Mutating a minibinder against the molybdopterin synthase sulfur carrier subunit

The target was the molybdopterin synthase sulfur carrier subunit from an unclassified Sutterella.

Target sequence: MKIEVKYFALLREAVAVDSETIELEAAAATVNDVREKLCEDPSRRTAFETVKRIRAAVNGEMAPMTAEVKDGDVVAFFPPVTGG

Starting binder sequence: SKKEELKELFELFLYILENIKLSKEEAYKVFSKFFGGFFSERQIKQLFDWFMEAKEEGNLEKNRKDILEIFLFMYEQYLKRQ

In silico complex, binder last:
Amino acid sequence: MKIEVKYFALLREAVAVDSETIELEAAAATVNDVREKLCEDPSRRTAFETVKRIRAAVNGEMAPMTAEVKDGDVVAFFPPVTGG
Amino acid sequence: SKKEELKELFELFLYILENIKLSKEEAYKVFSKFFGGFFSERQIKQLFDWFMEAKEEGNLEKNRKDILEIFLFMYEQYLKRQ
Repeated sequence: MKIEVKYFALLREAVAVDSETIELEAAAATVNDVREKLCEDPSRRTAFETVKRIRAAVNGEMAPMTAEVKDGDVVAFFPPVTGG
Repeated sequence: SKKEELKELFELFLYILENIKLSKEEAYKVFSKFFGGFFSERQIKQLFDWFMEAKEEGNLEKNRKDILEIFLFMYEQYLKRQ
């Protein structure tokens, strides 16, 4: 399946891209599976580990890490809106 | 356009929160009134809770562009999924 990933706020700065597309081999996947696939890249893993309390949305609705994703879904990751 | 209206209502809501003391319940009613035509009921609750967390931490002004960007993204997804 193909998933479009979007990054916002501090997480976008940490990853240094606005968006990317990934492919998952599974017919069924969760938000967490998307995150794990992204974290195969060490720079993404560092970003997700450094930025705390990251939230996700699937197709514009906030969702837990256990939420199902389907082919063509848009998964957004963003931190809580905290200032420095 | 609807996107410009959303931006204007976002700025107005920020102004209200910064200049008028509202209870959380009153703020939710104003938020729902302003944004109810742009998002589903579930999105309204999610956005409000997330937005009020930023307010409680004193981060609204510093992060207003990032917050607006997320509002616009969620609106675009809502339209796409109608």

However plausible they look, all the structures and binding effects here were computed, not measured.

1. The first variant changed the binder's methionine 74 to phenylalanine and glutamine 77 to glutamate, and the predicted result was a gain in binding over the starting design. On helix 4, Phe74 kept methionine's contacts with target Gly60 and Met62 and also reached Ala57, while Glu77 lay against target Asn59, Gly60 and Val74 as glutamine had. Binder Gln46 also picked up target Glu61. The ring may have covered this patch more fully, though neither mutation was tested alone. This variant became the template for further mutations.

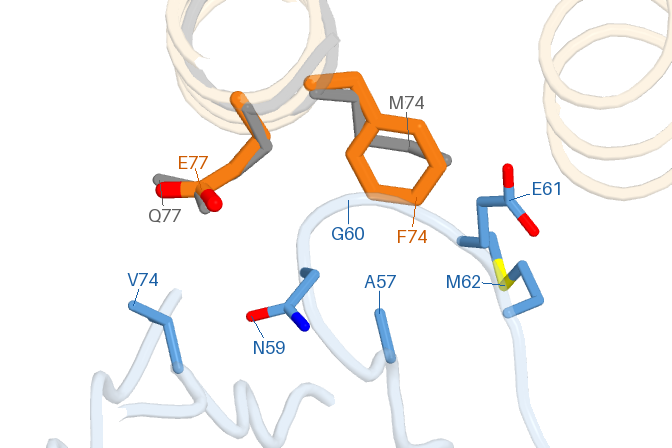
Methionine 74 to phenylalanine and glutamine 77 to glutamate, with old side chains gray, new ones orange, and target residues including Ala57, Gly60 and Met62 blue. Each close-up shows one of several predicted models, with close polar atoms joined by dashes; the text follows the consensus of the predictions, so the two can differ.

2. With glutamine 43 to leucine, tryptophan 50 to phenylalanine and isoleucine 70 to tryptophan, modelled binding dropped sharply. The binder could not be placed reliably, leaving only the old contacts to reason from. Leucine could not have made Gln43's side-chain hydrogen bond to the target's Gly60 backbone, and tryptophan may have been too bulky where Ile70 had met target Phe8 and Phe78.

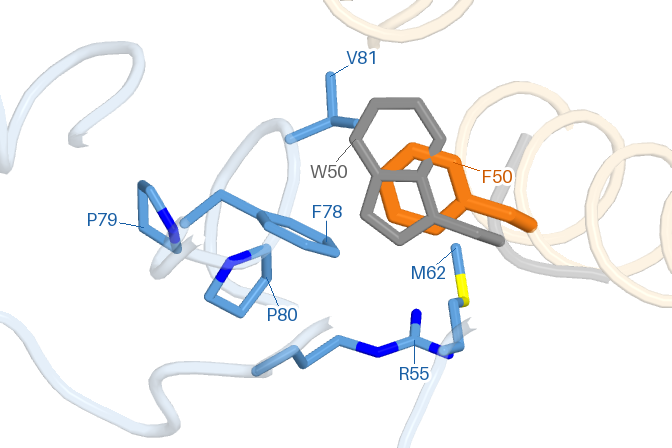
Tryptophan 50 to phenylalanine, with target Met62, Phe78 and Val81.

3. I'd call isoleucine 70 to methionine, phenylalanine 74 to tyrosine and glutamate 77 to proline a heavy loser for predicted binding. No trustworthy pose emerged. All three positions lay on the binding face of helix 4, and I suspected the proline most, since it lacks the backbone amide hydrogen that a helix relies on.

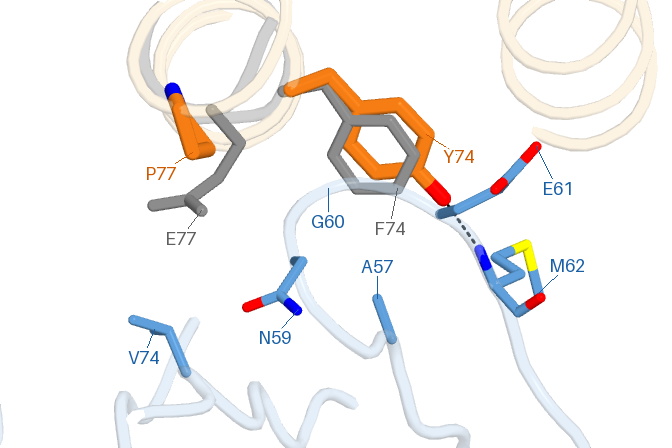
Phenylalanine 74 to tyrosine and glutamate 77 to proline, with target Ala57, Asn59, Gly60 and Met62.

4. The variant with glutamine 46 to histidine and glutamate 53 to glutamine was predicted to be a much weaker binder than the template. On helix 3, His46 still touched target Met62 but lost the hydrogen bond to its backbone and the contact with target Glu61. Gln53 gave up the salt bridge to target Arg55 and found no stable partner. Losing both polar anchors probably explained the fall.

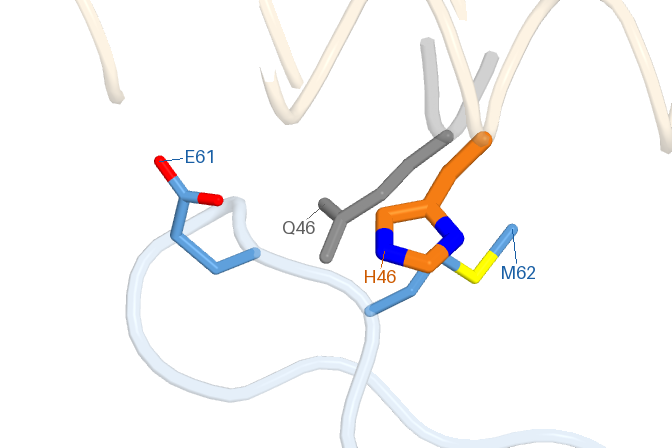
Glutamine 46 to histidine, with target Glu61 and Met62.

5. The bottom line on phenylalanine 74 to isoleucine was poorer computed binding. Ile74 kept target Gly60 but no longer reached Ala57 or Met62, and binder Gln46 lost target Glu61. Because this mutation came alone, it suggested that being hydrophobic was not enough here, and that the ring's reach mattered.

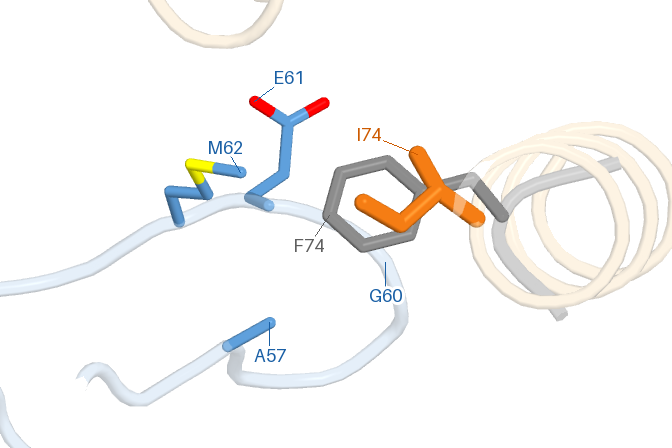
Phenylalanine 74 to isoleucine, with target Ala57, Gly60, Glu61 and Met62.

6. What happened with tryptophan 50 to glutamate, alanine 54 to phenylalanine and asparagine 63 to leucine was that predicted binding went down. Glu50 formed a salt bridge with target Arg55 and kept Met62, but lost Phe78 and Val81. Phe54 added target Pro80 to its contact with Val81, while Leu63, in the loop, shifted from target Val81 to Thr82. The new contacts may not have repaid the loss of aromatic packing.

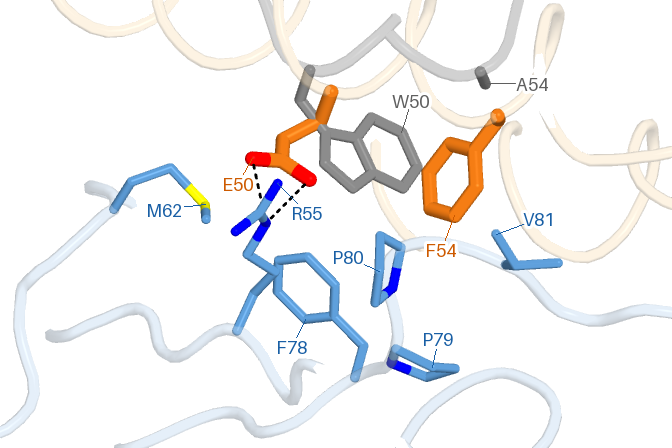
Tryptophan 50 to glutamate and alanine 54 to phenylalanine, with target Arg55, Phe78, Pro80 and Val81.

7. For glutamine 46 to asparagine with glutamate 53 to glutamine, the computed result was a loss of binding relative to the template. Asn46, a methylene shorter, touched target Met62 but missed its backbone and Glu61. Gln53 held target Arg55 by a hydrogen bond in place of the salt bridge, while binder Gln43 gained target Glu61 and binder Phe74 gained target Phe78. These contacts may have made the loss milder than in variant 4.

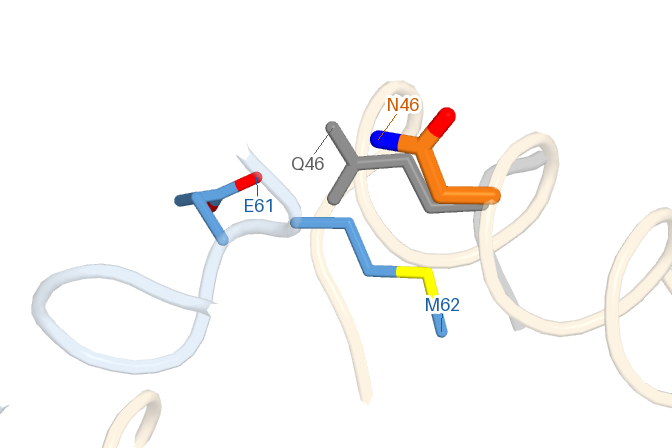
Glutamine 46 to asparagine, with target Glu61 and Met62.

8. Isoleucine 67 to phenylalanine, glutamate 77 to leucine and lysine 80 to tyrosine were tried together, and binding fell steeply in the model. In the template, Ile67 had rested on target Val81, Glu77 had lain beside target Asn59 and Gly60, and Lys80 had only grazed target Val74. The variant gave no dependable pose, so I could not tell which of these helix 4 sites was responsible.

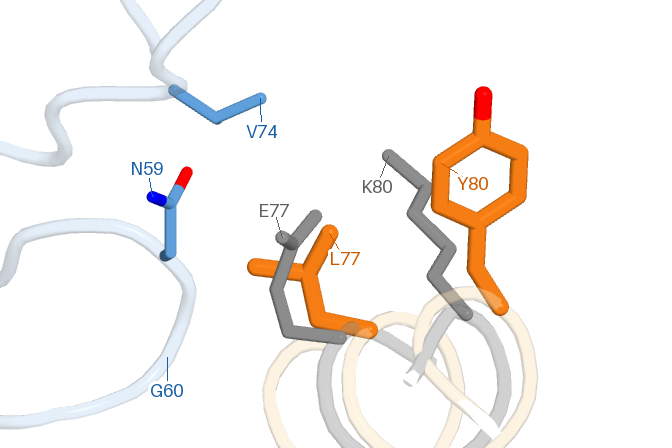
Glutamate 77 to leucine and lysine 80 to tyrosine, with target Asn59, Gly60 and Val74.

9. I'd count glutamine 43 to aspartate with glutamate 77 to histidine as a large setback for expected binding. The binder's placement became uncertain. Both original residues had contacted target Gly60, from different helices. Aspartate may have been unable to keep the backbone hydrogen bond, and would have brought a negative charge near target Glu61.

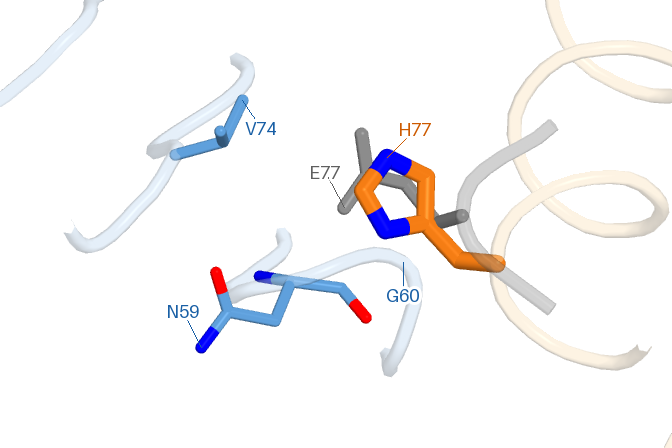
Glutamate 77 to histidine, with target Asn59, Gly60 and Val74.

10. The tryptophan 50 to tyrosine variant was modelled as a stronger binder than the template. Tyr50 kept target Met62 and Phe78, traded Val81 for Pro80, and made a new hydrogen bond to the target's Pro79 backbone. The likely advantage was a ring that still covered the hydrophobic patch, with a hydroxyl able to engage the main chain beside it. This became the template.

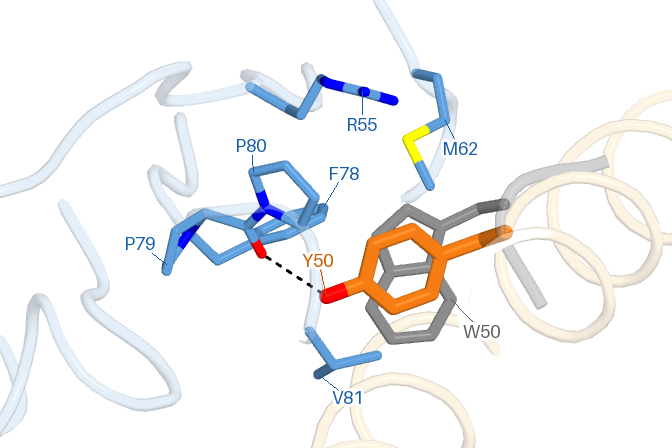
Tryptophan 50 to tyrosine, with target Met62, Phe78, Pro79 and Pro80.

11. The upshot of phenylalanine 39 to leucine was that predicted binding was essentially unaffected. Neither side chain at this loop position made lasting contact with the target, and the template kept Phe39.

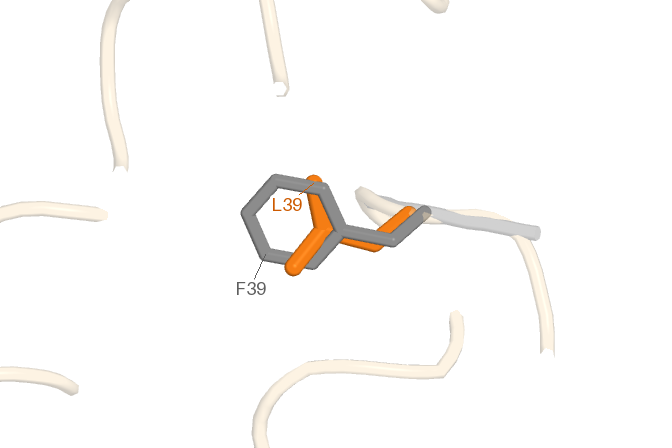
Phenylalanine 39 to leucine, with no target residue near enough to draw.

12. With leucine 6 to isoleucine and arginine 42 to lysine, computed binding more or less stayed put. Position 6, on helix 1, was off the interface, and Lys42, on helix 3, preserved the salt bridge to target Glu61, so either positive side chain seemed adequate. Binder Phe73 lost target Gly60 at no evident cost. Neither mutation was kept.

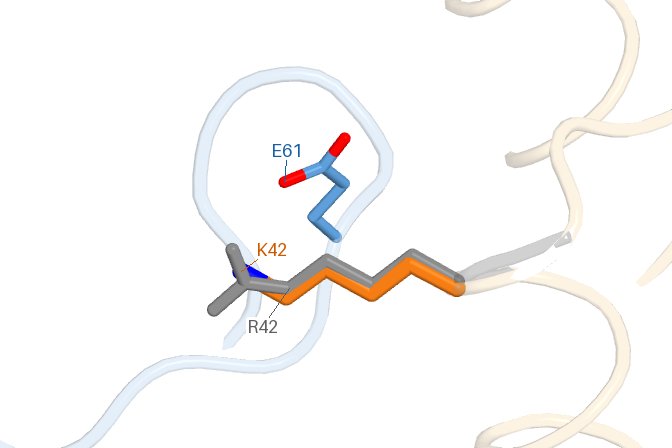
Arginine 42 to lysine, with target Glu61.

13. Binding was next examined for glutamate 53 to glutamine, isoleucine 67 to phenylalanine and glutamate 77 to histidine, and the prediction was a large loss against the template. Gln53 only brushed target Arg55, its former salt-bridge partner, and both Phe67 and binder Asn63 lost target Val81. His77 kept glutamate's neighbors, and binder Arg81 gained target Glu61. The damage plausibly lay at target Arg55 and Val81, though the mutations could not be separated.

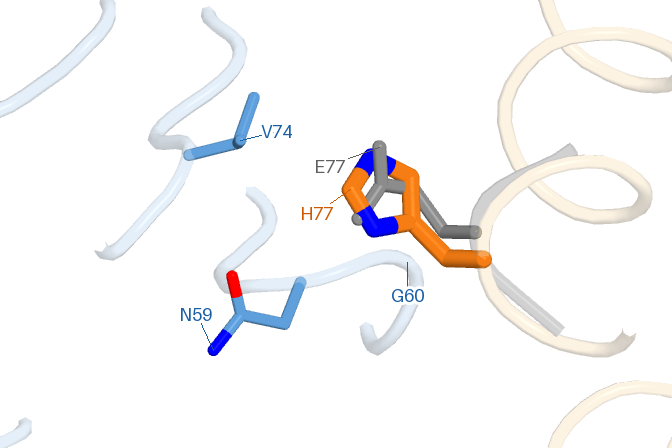
Glutamate 77 to histidine, with target Asn59, Gly60 and Val74.

14. When lysine 45 to arginine, glycine 58 to glutamate and lysine 62 to leucine were tried, modelled binding plunged, and no convincing complex formed. The old contacts did not explain this, since only Lys62 had even skimmed the target, at Gly84. Perhaps binder Gly58 had allowed a backbone turn that the loop between helices 3 and 4 needed.

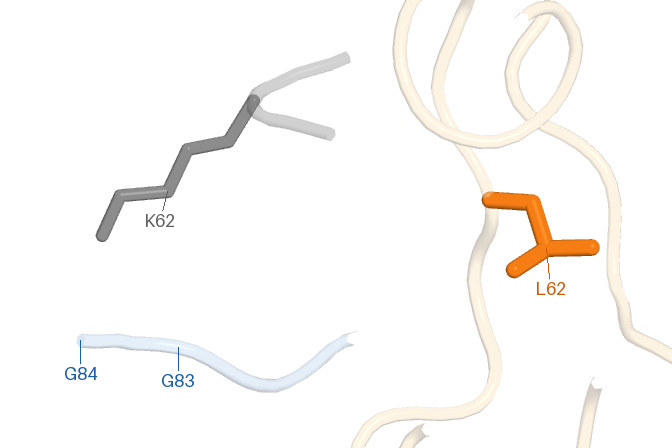
Lysine 62 to leucine, with the variant laid onto the template's pose beside target Gly83 and Gly84.

15. I'd call glutamate 41 to lysine neutral for predicted binding. Although it reversed a charge next to binder Arg42, neither side chain at this helix 3 position steadily engaged the target. The template stayed as it was.

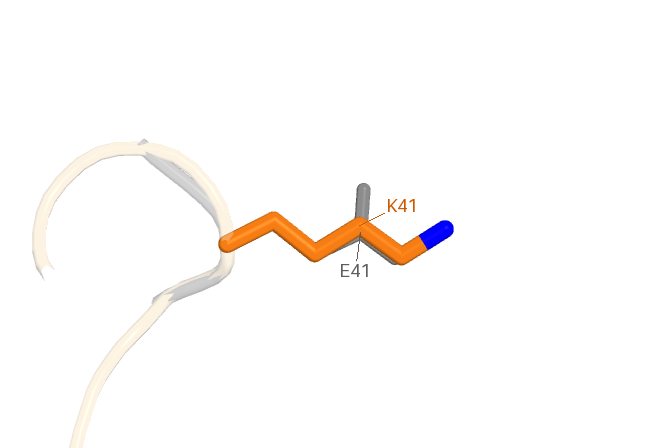
Glutamate 41 to lysine, with no target residue close enough to show.

16. The variant with asparagine 63 to methionine and glutamate 77 to leucine was computed to be a far weaker binder than the template. Met63 still met target Val81, and Leu77 still met target Asn59, Gly60 and Val74. Elsewhere, binder Ile67 lost target Val81 as binder Glu53 gained it, and binder Phe73 lost target Gly60. These shifts hardly explained so large a loss, though both sites may have preferred polar side chains.

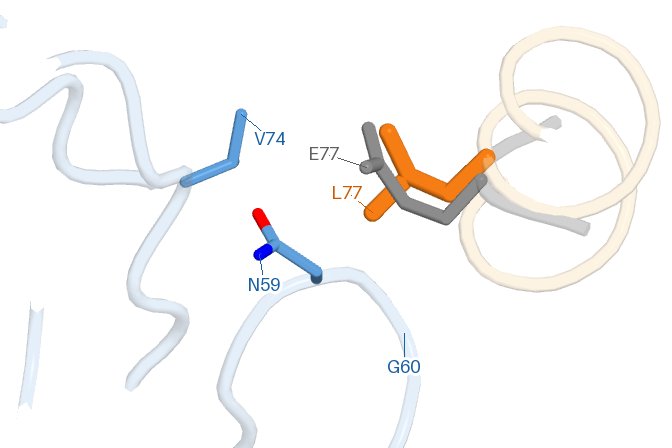
Glutamate 77 to leucine, with target Asn59, Gly60 and Val74.

17. The bottom line on arginine 42 to lysine, glutamate 61 to tyrosine and leucine 72 to phenylalanine was improved binding in the model. Lys42 kept the salt bridge to target Glu61 and also packed against it. The binder's Tyr61, in the loop, and Phe72, on helix 4, made no persistent target contact, just like their predecessors. Lys42 had brought no gain in variant 12, so the other two may have helped indirectly, but the contacts did not settle it. All three were kept.

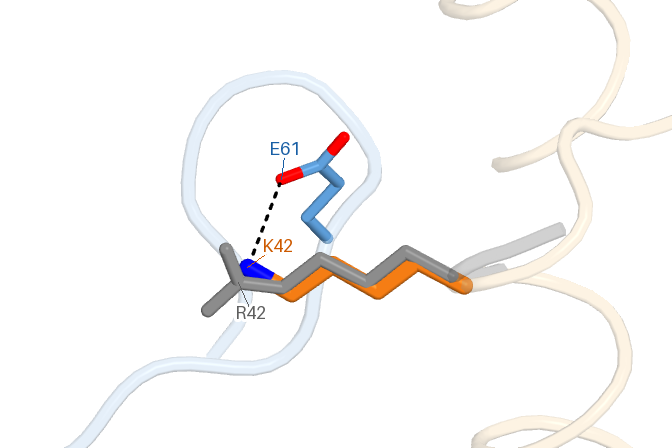
Arginine 42 to lysine, beside target Glu61.

Variant 17 was the best design overall, with a confidently modelled interface and far better predicted binding than the start. It carried Lys42, Tyr50, Tyr61, Phe72, Phe74 and Glu77.

Final binder sequence: SKKEELKELFELFLYILENIKLSKEEAYKVFSKFFGGFFSEKQIKQLFDYFMEAKEEGNLYKNRKDILEIFFFFYEEYLKRQ

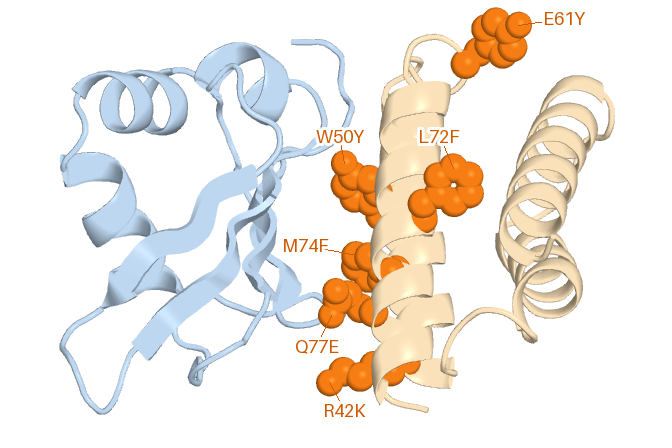
The whole final complex, with the target pale blue, the binder pale orange and side chains that differ from the start as orange spheres.

The predictions favored a hydrophobic center supplied by helices 3 and 4. The clearest evidence was for tyrosine at binder position 50, covering target Met62 and Phe78 while bonding to the Pro79 backbone, and for phenylalanine at 74, spanning target Ala57, Gly60 and Met62. The best design also kept Ile67 on target Val81, and Ile70 and Phe73 on target Phe8.

Around that center, they favored matched polar partners: lysine or arginine at 42 for target Glu61, glutamines at 43 and 46 for the target's Gly60 and Met62 backbone, and glutamate at 53 for target Arg55. Binder Glu57 paired with target Arg53, and binder Asp66 and Glu69 with target Arg12, though these were never varied.

The predictions disfavored the shorter, branched isoleucine at 74. They also went against variants that removed the glutamines' backbone hydrogen bonds, neutralized Glu53, put aromatics at 67 or 70, or replaced the binder's Gly58, Asn63 or Glu77, although those changes always came with others and their separate costs remained uncertain.